Editing a minibinder against a GyrI-like domain-containing protein

The target is a GyrI-like domain-containing protein from Thermoactinomycetaceae.

Target sequence: MELQWVTVDAFDVRGISVTTDNACEMGAEPKIPHLWERFHNRKIWTINAGDTAPVVYGVYHRYEEGVNGSYRVLAGCPSDHVKMAEGIEELHIPVSTYAVFTSNKGPISRVVPETWMKIWEWFQQTDQIHRSFLYDFERYDGRACNPEQAIVEIYIGVDQPAVL

Starting minibinder: SDEEKRKKIREIRKKFDKRSDKYHKAAVKAYKKYLENGSDEDPEFSFDNLDDPSFYGSPGFFLAIAMAIFSYQQFVAQQISQILNQ

Every structure and binding outcome here is a prediction from a modelled interface, not a measurement.

1. Q: What does changing the binder's Arg13 to Tyr and Gln82 to Leu do to its affinity? A: Nothing meaningful; predicted affinity holds steady. Position 13 only grazes the target with either side chain. Gln82 hydrogen-bonds to target Asn68 and the Val67 backbone, while Leu82 simply rests against both residues, so packing may make up for the lost bonds. The starting design remains the reference, the best design so far, on which the next mutant is built.

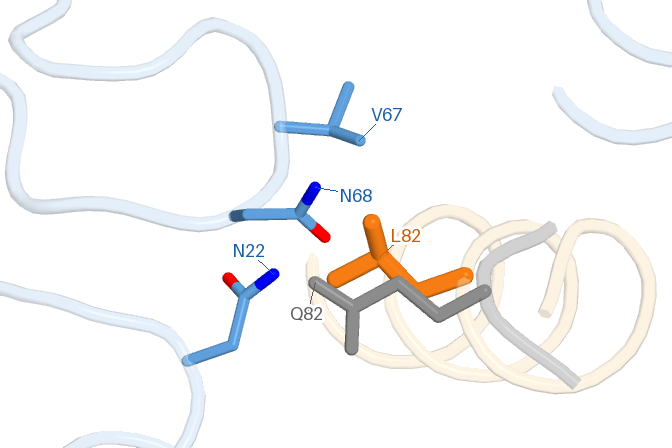
Gln82 to Leu, with the old side chain in gray, the new one in orange, and target Asn22, Val67 and Asn68 in blue. Only one of the repeated predictions is pictured each time, with dashes for its possible hydrogen bonds; the text follows the consensus of the predictions, so the two can differ.

2. Q: Would Gln78 to Asn make the binder better? A: Probably not; it looks unchanged in the model. Gln78 only brushes target Asn22 and Tyr71. The shorter amide lies against target Val67 and hydrogen-bonds to Arg131, but a new polar contact may do little more than replace bonds to water. The reference keeps Gln78.

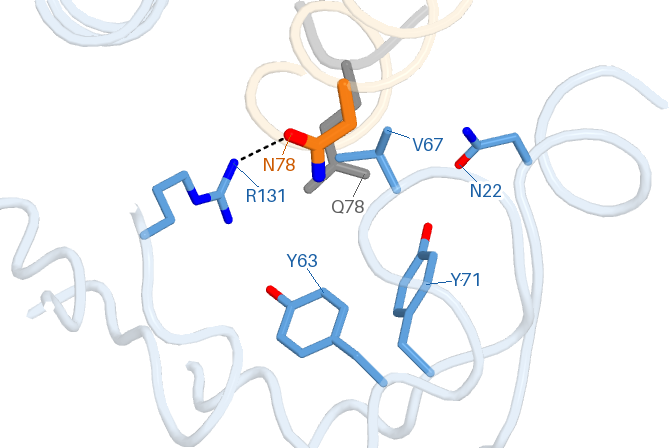
Gln78 to Asn, with target Asn22, Val67, Tyr71 and Arg131.

3. Q: Does changing binder Phe70 to Ala cost us anything in binding? A: No cost; predicted binding holds. The ring sits against target Val112, Tyr140 and Val152. Alanine loses Val152 but keeps the others, and its backbone hydrogen-bonds to target Trp116. The contacts do not fully explain why so large a side chain can be spared. Phe70 stays in the reference.

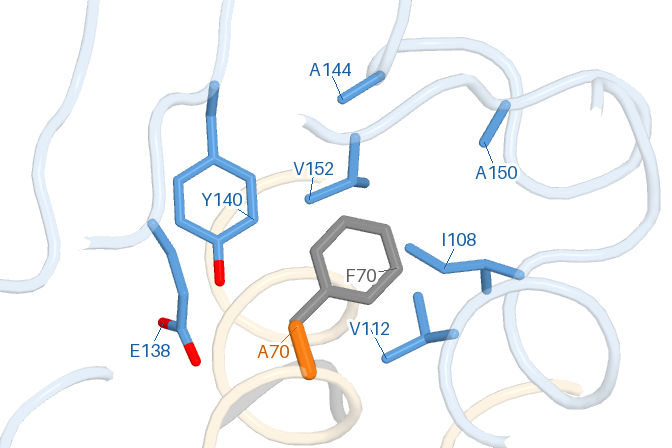
Phe70 to Ala, with target Val112, Tyr140 and Val152.

4. Q: How does a mutant with Ala66 to Ile and Met67 to Gln compare with the reference? A: It is predicted to outperform it by a wide margin. Binder Ala66 hardly reaches the target, whereas Ile66 nestles against its Ile108, Cys145 and Pro147. Gln67 keeps methionine's contacts with target Trp36 and Tyr140 and adds a hydrogen bond to His40. Filling a nonpolar patch and pairing with a polar ring could both help, so neither edit gets sole credit. Both enter the new reference.

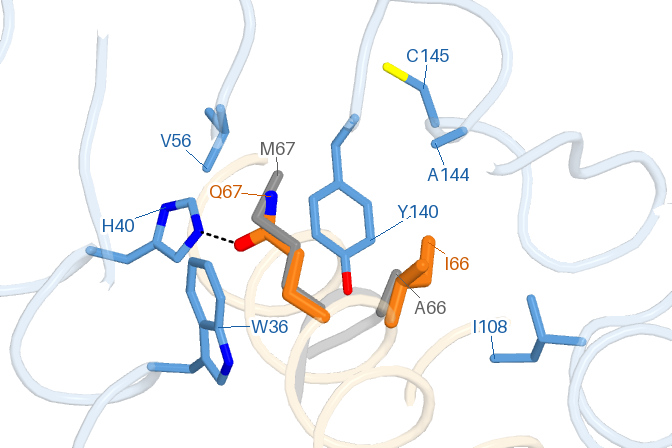
Ala66 to Ile and Met67 to Gln, with target Trp36, His40, Ile108, Tyr140 and Cys145.

5. Q: Does changing binder Phe75 to Ala tend to improve or spoil binding? A: It tends to improve it in the model. Phe75 lies against target Asn22, Glu25 and Met26. Alanine touches only Glu25, and binder Gln79 now meets target Asn22. A bulky nonpolar ring may be an awkward fit for this partly polar spot. Ala75 is carried forward.

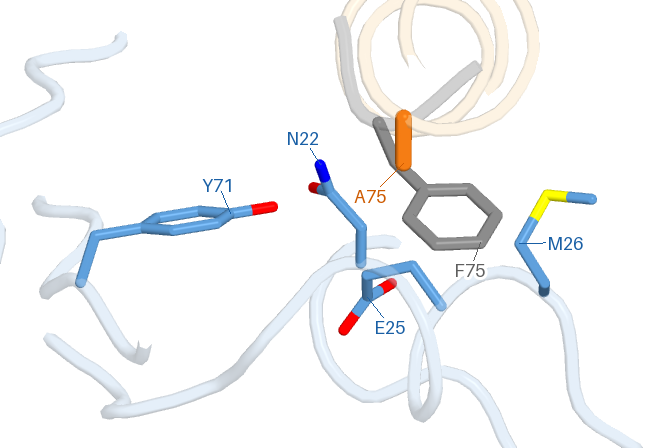
Phe75 to Ala, with target Asn22, Glu25 and Met26.

6. Q: If we introduce Ser20 to His, should we expect the binder to improve? A: No, expect a steep decline. Ser20 just skims target Ser109, while histidine presses against Ser109 and Pro113. Contacts shift along the binder's third helix: some appear, but Ala68 leaves target Trp36, Ile69 leaves target Val112, and the Phe70 backbone loses its bond to target Trp116. The larger residue may disturb how that helix sits. Ser20 stays.

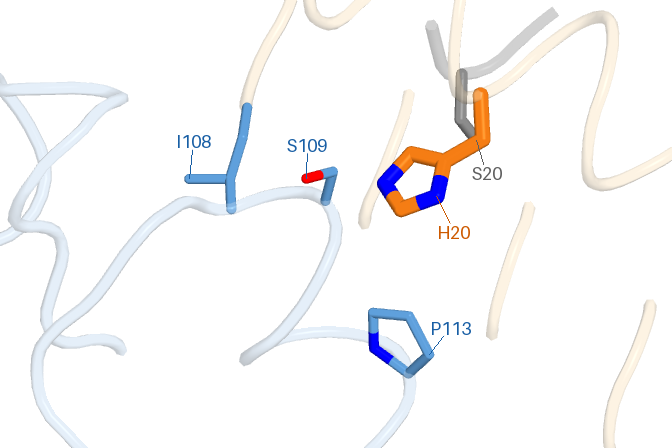
Ser20 to His, with target Ile108, Ser109 and Pro113.

7. Q: What does Gln74 to Val do to the binder's affinity? A: Nothing meaningful, according to the prediction. Gln74 leans on target Trp116, and valine touches both Trp116 and Tyr60, reasonable neighbours for a nonpolar group. Binder Phe70 gains packing but loses its backbone bond to target Trp116, so gains and losses may cancel. The reference is unchanged.

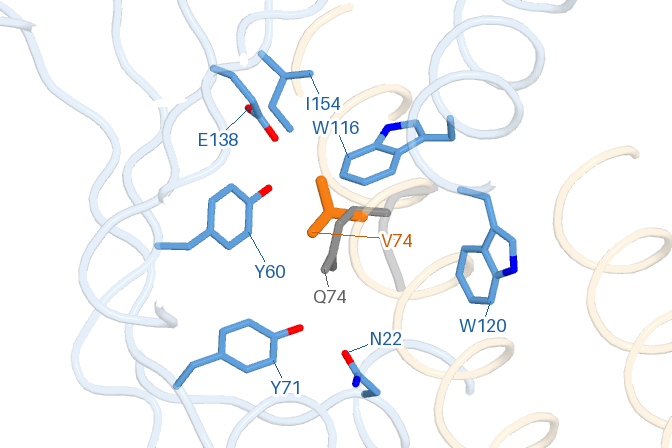
Gln74 to Val, with target Tyr60, Trp116 and Trp120.

8. Q: Would Ala27 to Tyr make the binder better? A: Probably not; it looks far worse in the model. Ala27 sits against target Pro147. Tyrosine keeps that contact, reaches target Ile108 and hydrogen-bonds to the Cys145 backbone. However, binder His24 parts from target Pro107 and Ile108, and binder Val28 from Pro147. The ring seems to win its contacts at its neighbours' expense, and Ala27 stays.

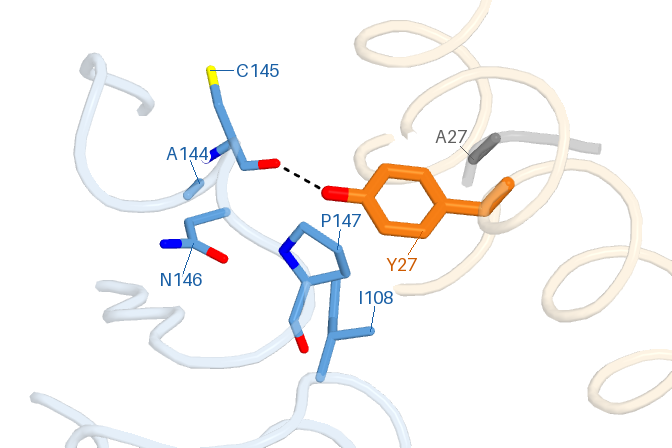
Ala27 to Tyr, with target Ile108, Cys145 and Pro147.

9. Q: Does changing binder Ala64 to Thr cost us anything in binding? A: No cost; computed binding holds. Both side chains rest on target Trp36 and His40, although binder Ile69 slips away from target Val112 in the mutant. There appears to be room for threonine, but its hydroxyl finds no bonding partner on the target. The reference keeps Ala64.

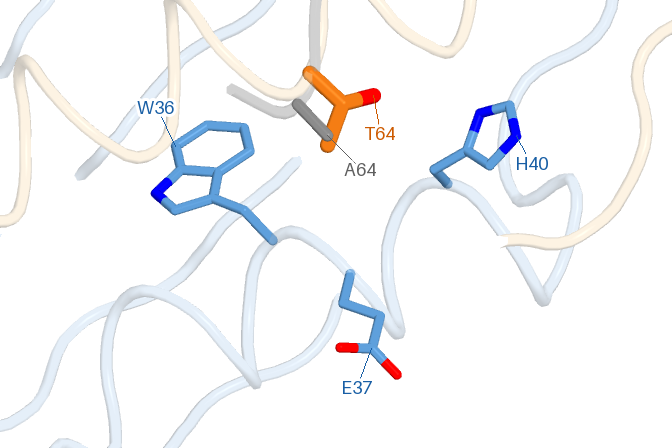
Ala64 to Thr, with target Trp36, Glu37 and His40.

10. Q: How does Phe62 to Asp affect the binder compared with the reference? A: The mutant is predicted to underperform it badly. Phe62 only brushes target Cys145, and aspartate is similarly distant from Cys145 and Pro147. Nearby, binder Leu63 loses target Cys145 and binder Ile66 loses target Pro147. A charged group prefers to stay hydrated and may unsettle this nonpolar patch even from its edge. The edit is dropped.

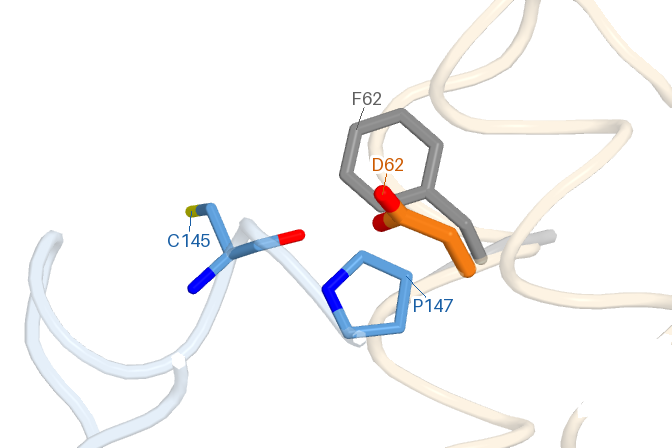
Phe62 to Asp, with target Cys145 and Pro147.

11. Q: Does changing binder Phe70 to Tyr tend to improve or spoil binding? A: It tends to improve predicted binding. Tyrosine preserves the ring's contacts with target Val112, Tyr140, Val152 and Ile154, along with the backbone bond to Trp116, and adds a hydrogen bond to Ser103. Since alanine matches phenylalanine in the starting design, the gain more plausibly comes from this bond than from bulk. New bonds from binder His24 to target Glu148 and binder Gln78 to target Asn22 may also help. Tyr70 joins the reference.

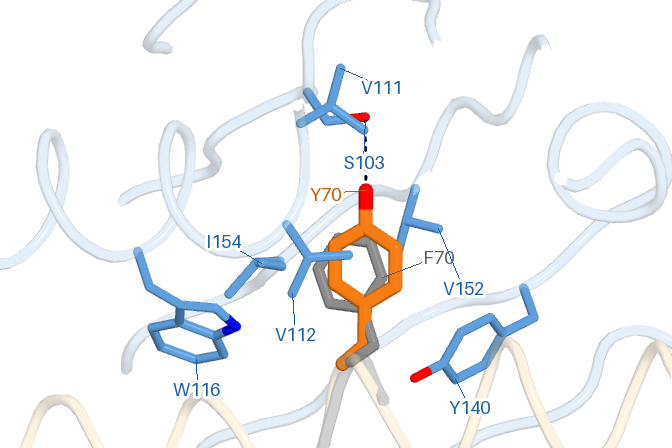
Phe70 to Tyr, with target Ser103, Val112, Tyr140, Val152 and Ile154.

12. Q: If we introduce Phe47 to Met and Ile69 to Phe, should we expect the binder to improve? A: No, expect a decline. In the binder's loop, Met47 still touches target Pro33 and keeps its backbone bond to Glu37, but lacks the ring's packing against Glu37. Ile69 touches only target Val112, while Phe69 also spreads over Ile108, Ser109 and Pro113. Weaker loop packing or crowding at position 69 could be responsible; this mutant cannot separate them. Neither edit is kept.

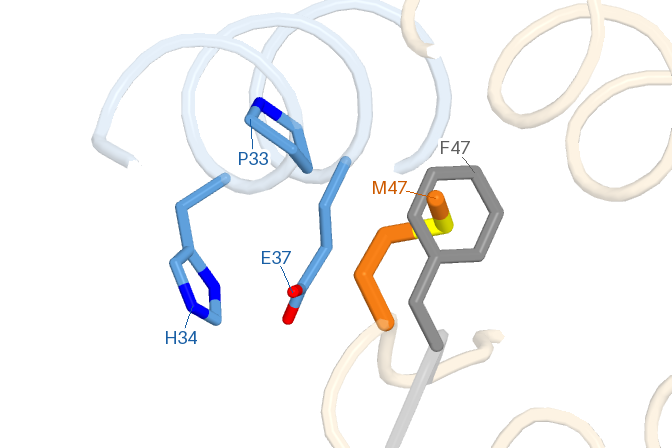
Phe47 to Met, with target Pro33, His34 and Glu37.

13. Q: What does His24 to Tyr do to the binder's affinity? A: It lowers the predicted affinity. His24 lies against target Ile108 and Ser109 and hydrogen-bonds to Ser109 and Glu148. Tyrosine extends the packing to target Pro107 and Pro147 but forfeits those bonds. Histidine's compact ring probably places its nitrogens where the more distant hydroxyl cannot substitute. His24 stays.

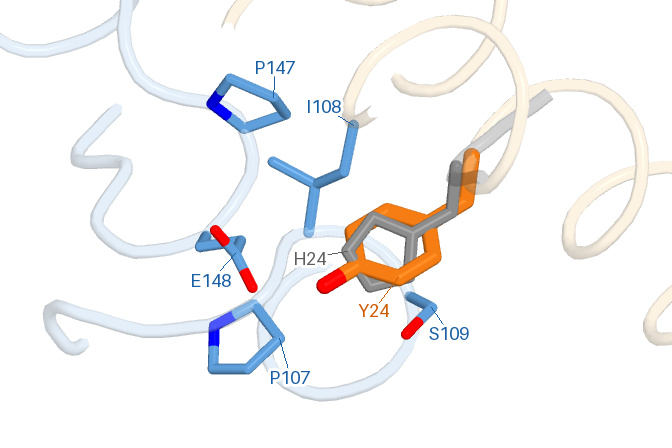
His24 to Tyr, with target Pro107, Ile108, Ser109, Pro147 and Glu148.

14. Q: Would Glu44 to Met make the binder better? A: Probably not; the prediction looks worse. Either residue at this loop position touches target Asn41, and no contact is lost, so the contacts do not explain the result. One possibility is that glutamate's negative charge is attracted to nearby target Lys43. The reference keeps Glu44.

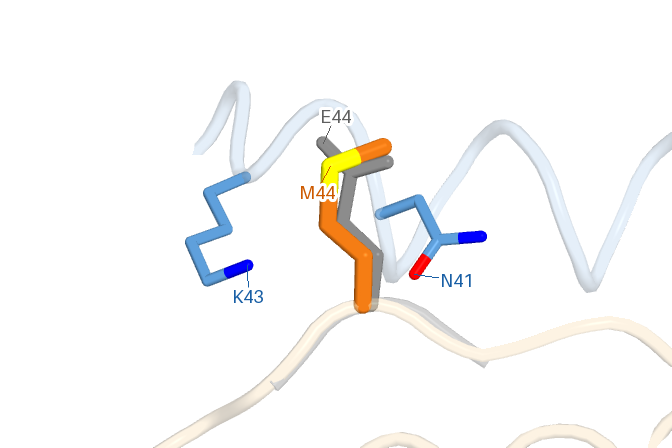
Glu44 to Met, with target Asn41 and Lys43.

15. Q: Does changing binder Gln73 to Ala cost us anything in binding? A: Yes, some predicted binding is lost. Gln73 stretches across target Val112, Pro113 and Trp116, while alanine reaches only Trp116. Binder Tyr72 also loses its bond to the backbone of target Glu25. Although glutamine is polar, its length probably provides useful cover for this nonpolar surface. Gln73 stays.

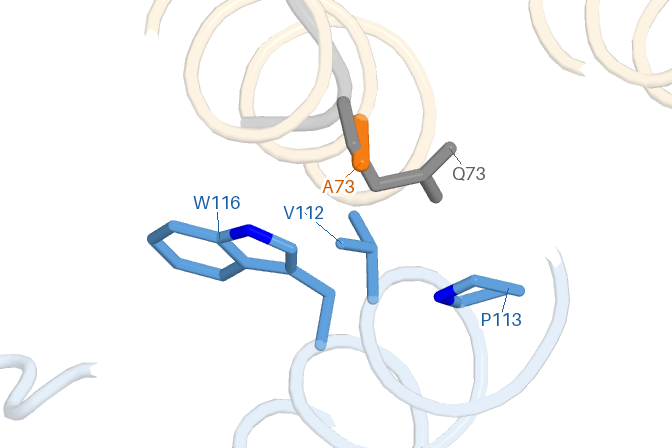
Gln73 to Ala, with target Val112, Pro113 and Trp116.

16. Q: How does a mutant with Phe62 to Tyr and Gln73 to Tyr compare with the reference? A: It probably matches it, going by the model. Binder Phe62 rests on target Cys145 in the current reference, and Tyr62 only skims it. Tyr73 loses target Trp116 but, unlike alanine, still covers Val112 and Pro113. Both edits may be tolerated, or their effects may offset each other. Neither is carried forward.

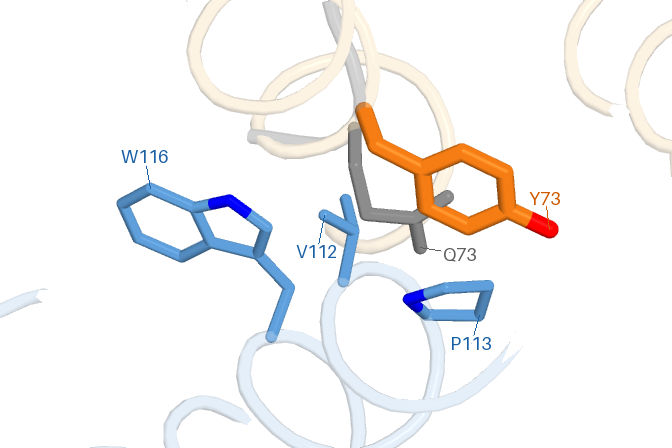
Gln73 to Tyr, with target Val112, Pro113 and Trp116.

17. Q: Does changing binder Ile69 to Phe on its own tend to improve or spoil binding? A: It is predicted to spoil it severely. The ring adds target Ile108 and Ser109 to isoleucine's contact with Val112. Meanwhile, binder His24 loses its bond to target Glu148, and binder Tyr72 its bond to the target's Glu25 backbone. Phe69 may crowd the surface that His24 uses, and could account for the decline in mutant 12 without any harm from Met47. Ile69 stays.

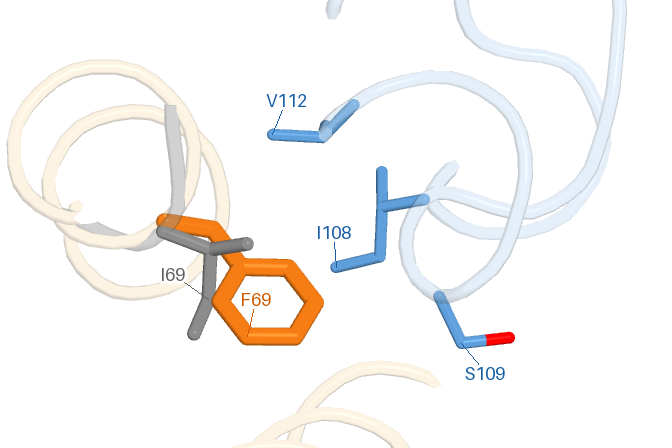
Ile69 to Phe, with target Ile108, Ser109 and Val112.

18. Q: If we introduce Ala27 to Met, should we expect the binder to improve? A: No, expect a large decline. Methionine trades alanine's contact with target Pro147 for Ile108. Binder His24 loses that same Ile108, and binder Lys15 and Phe16 lose their contacts with target Met26 and Pro113. As with tyrosine here, extra bulk seems to unseat the binder's first helix. The edit is dropped.

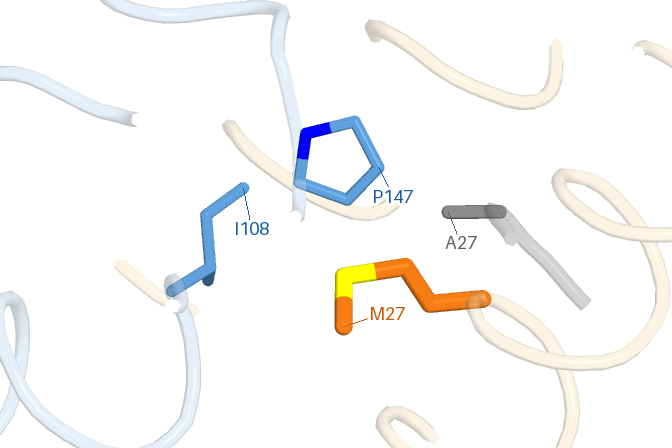
Ala27 to Met, with target Ile108 and Pro147.

The best design overall is mutant 11, which carries Ala66 to Ile, Met67 to Gln, Phe70 to Tyr and Phe75 to Ala. It is predicted to bind far better than the starting design, and its interface is modelled with confidence.

Final sequence: SDEEKRKKIREIRKKFDKRSDKYHKAAVKAYKKYLENGSDEDPEFSFDNLDDPSFYGSPGFFLAIIQAIYSYQQAVAQQISQILNQ

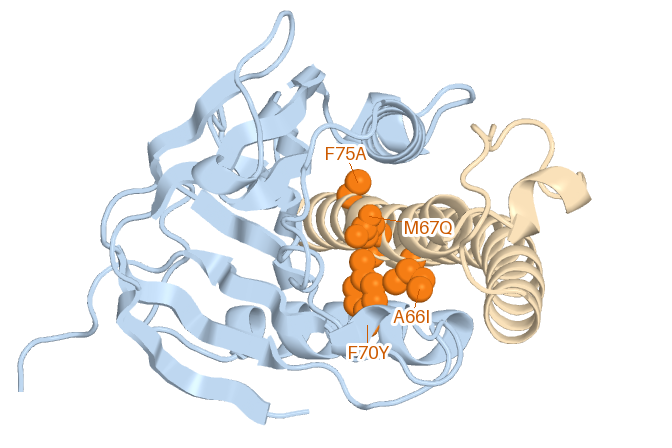
The final complex, with the target in pale blue, the binder in pale orange, and side chains that differ from the start as orange spheres.

The predictions favor a binder whose third helix combines nonpolar packing with well-placed hydrogen bonds. As a pair, Ile66 covers target Ile108, Cys145 and Pro147 while Gln67 bonds to target His40. Position 70 does best with tyrosine, which reaches target Ser103, and position 75 with a small residue. Position 73 seems to need enough length to cover target Val112 and Pro113. Binder Ser71 bonds to target Trp36, Tyr60 and Glu138, though no mutant tests its importance.

Around that core, the predictions favor hydrogen-bonding histidine at binder position 24, small side chains at 20 and 27, and glutamate over methionine at 44. Positions 64, 74, 78 and 82 accept the replacements tried without clear benefit. The changes to avoid are bulk at 20 or 27, phenylalanine at 69 and aspartate at 62. Near target Ile108, Ser109 and Pro147 especially, a larger side chain can touch more of the target yet lower predicted binding, so judge each edit by what its neighbours lose as well as by what it gains.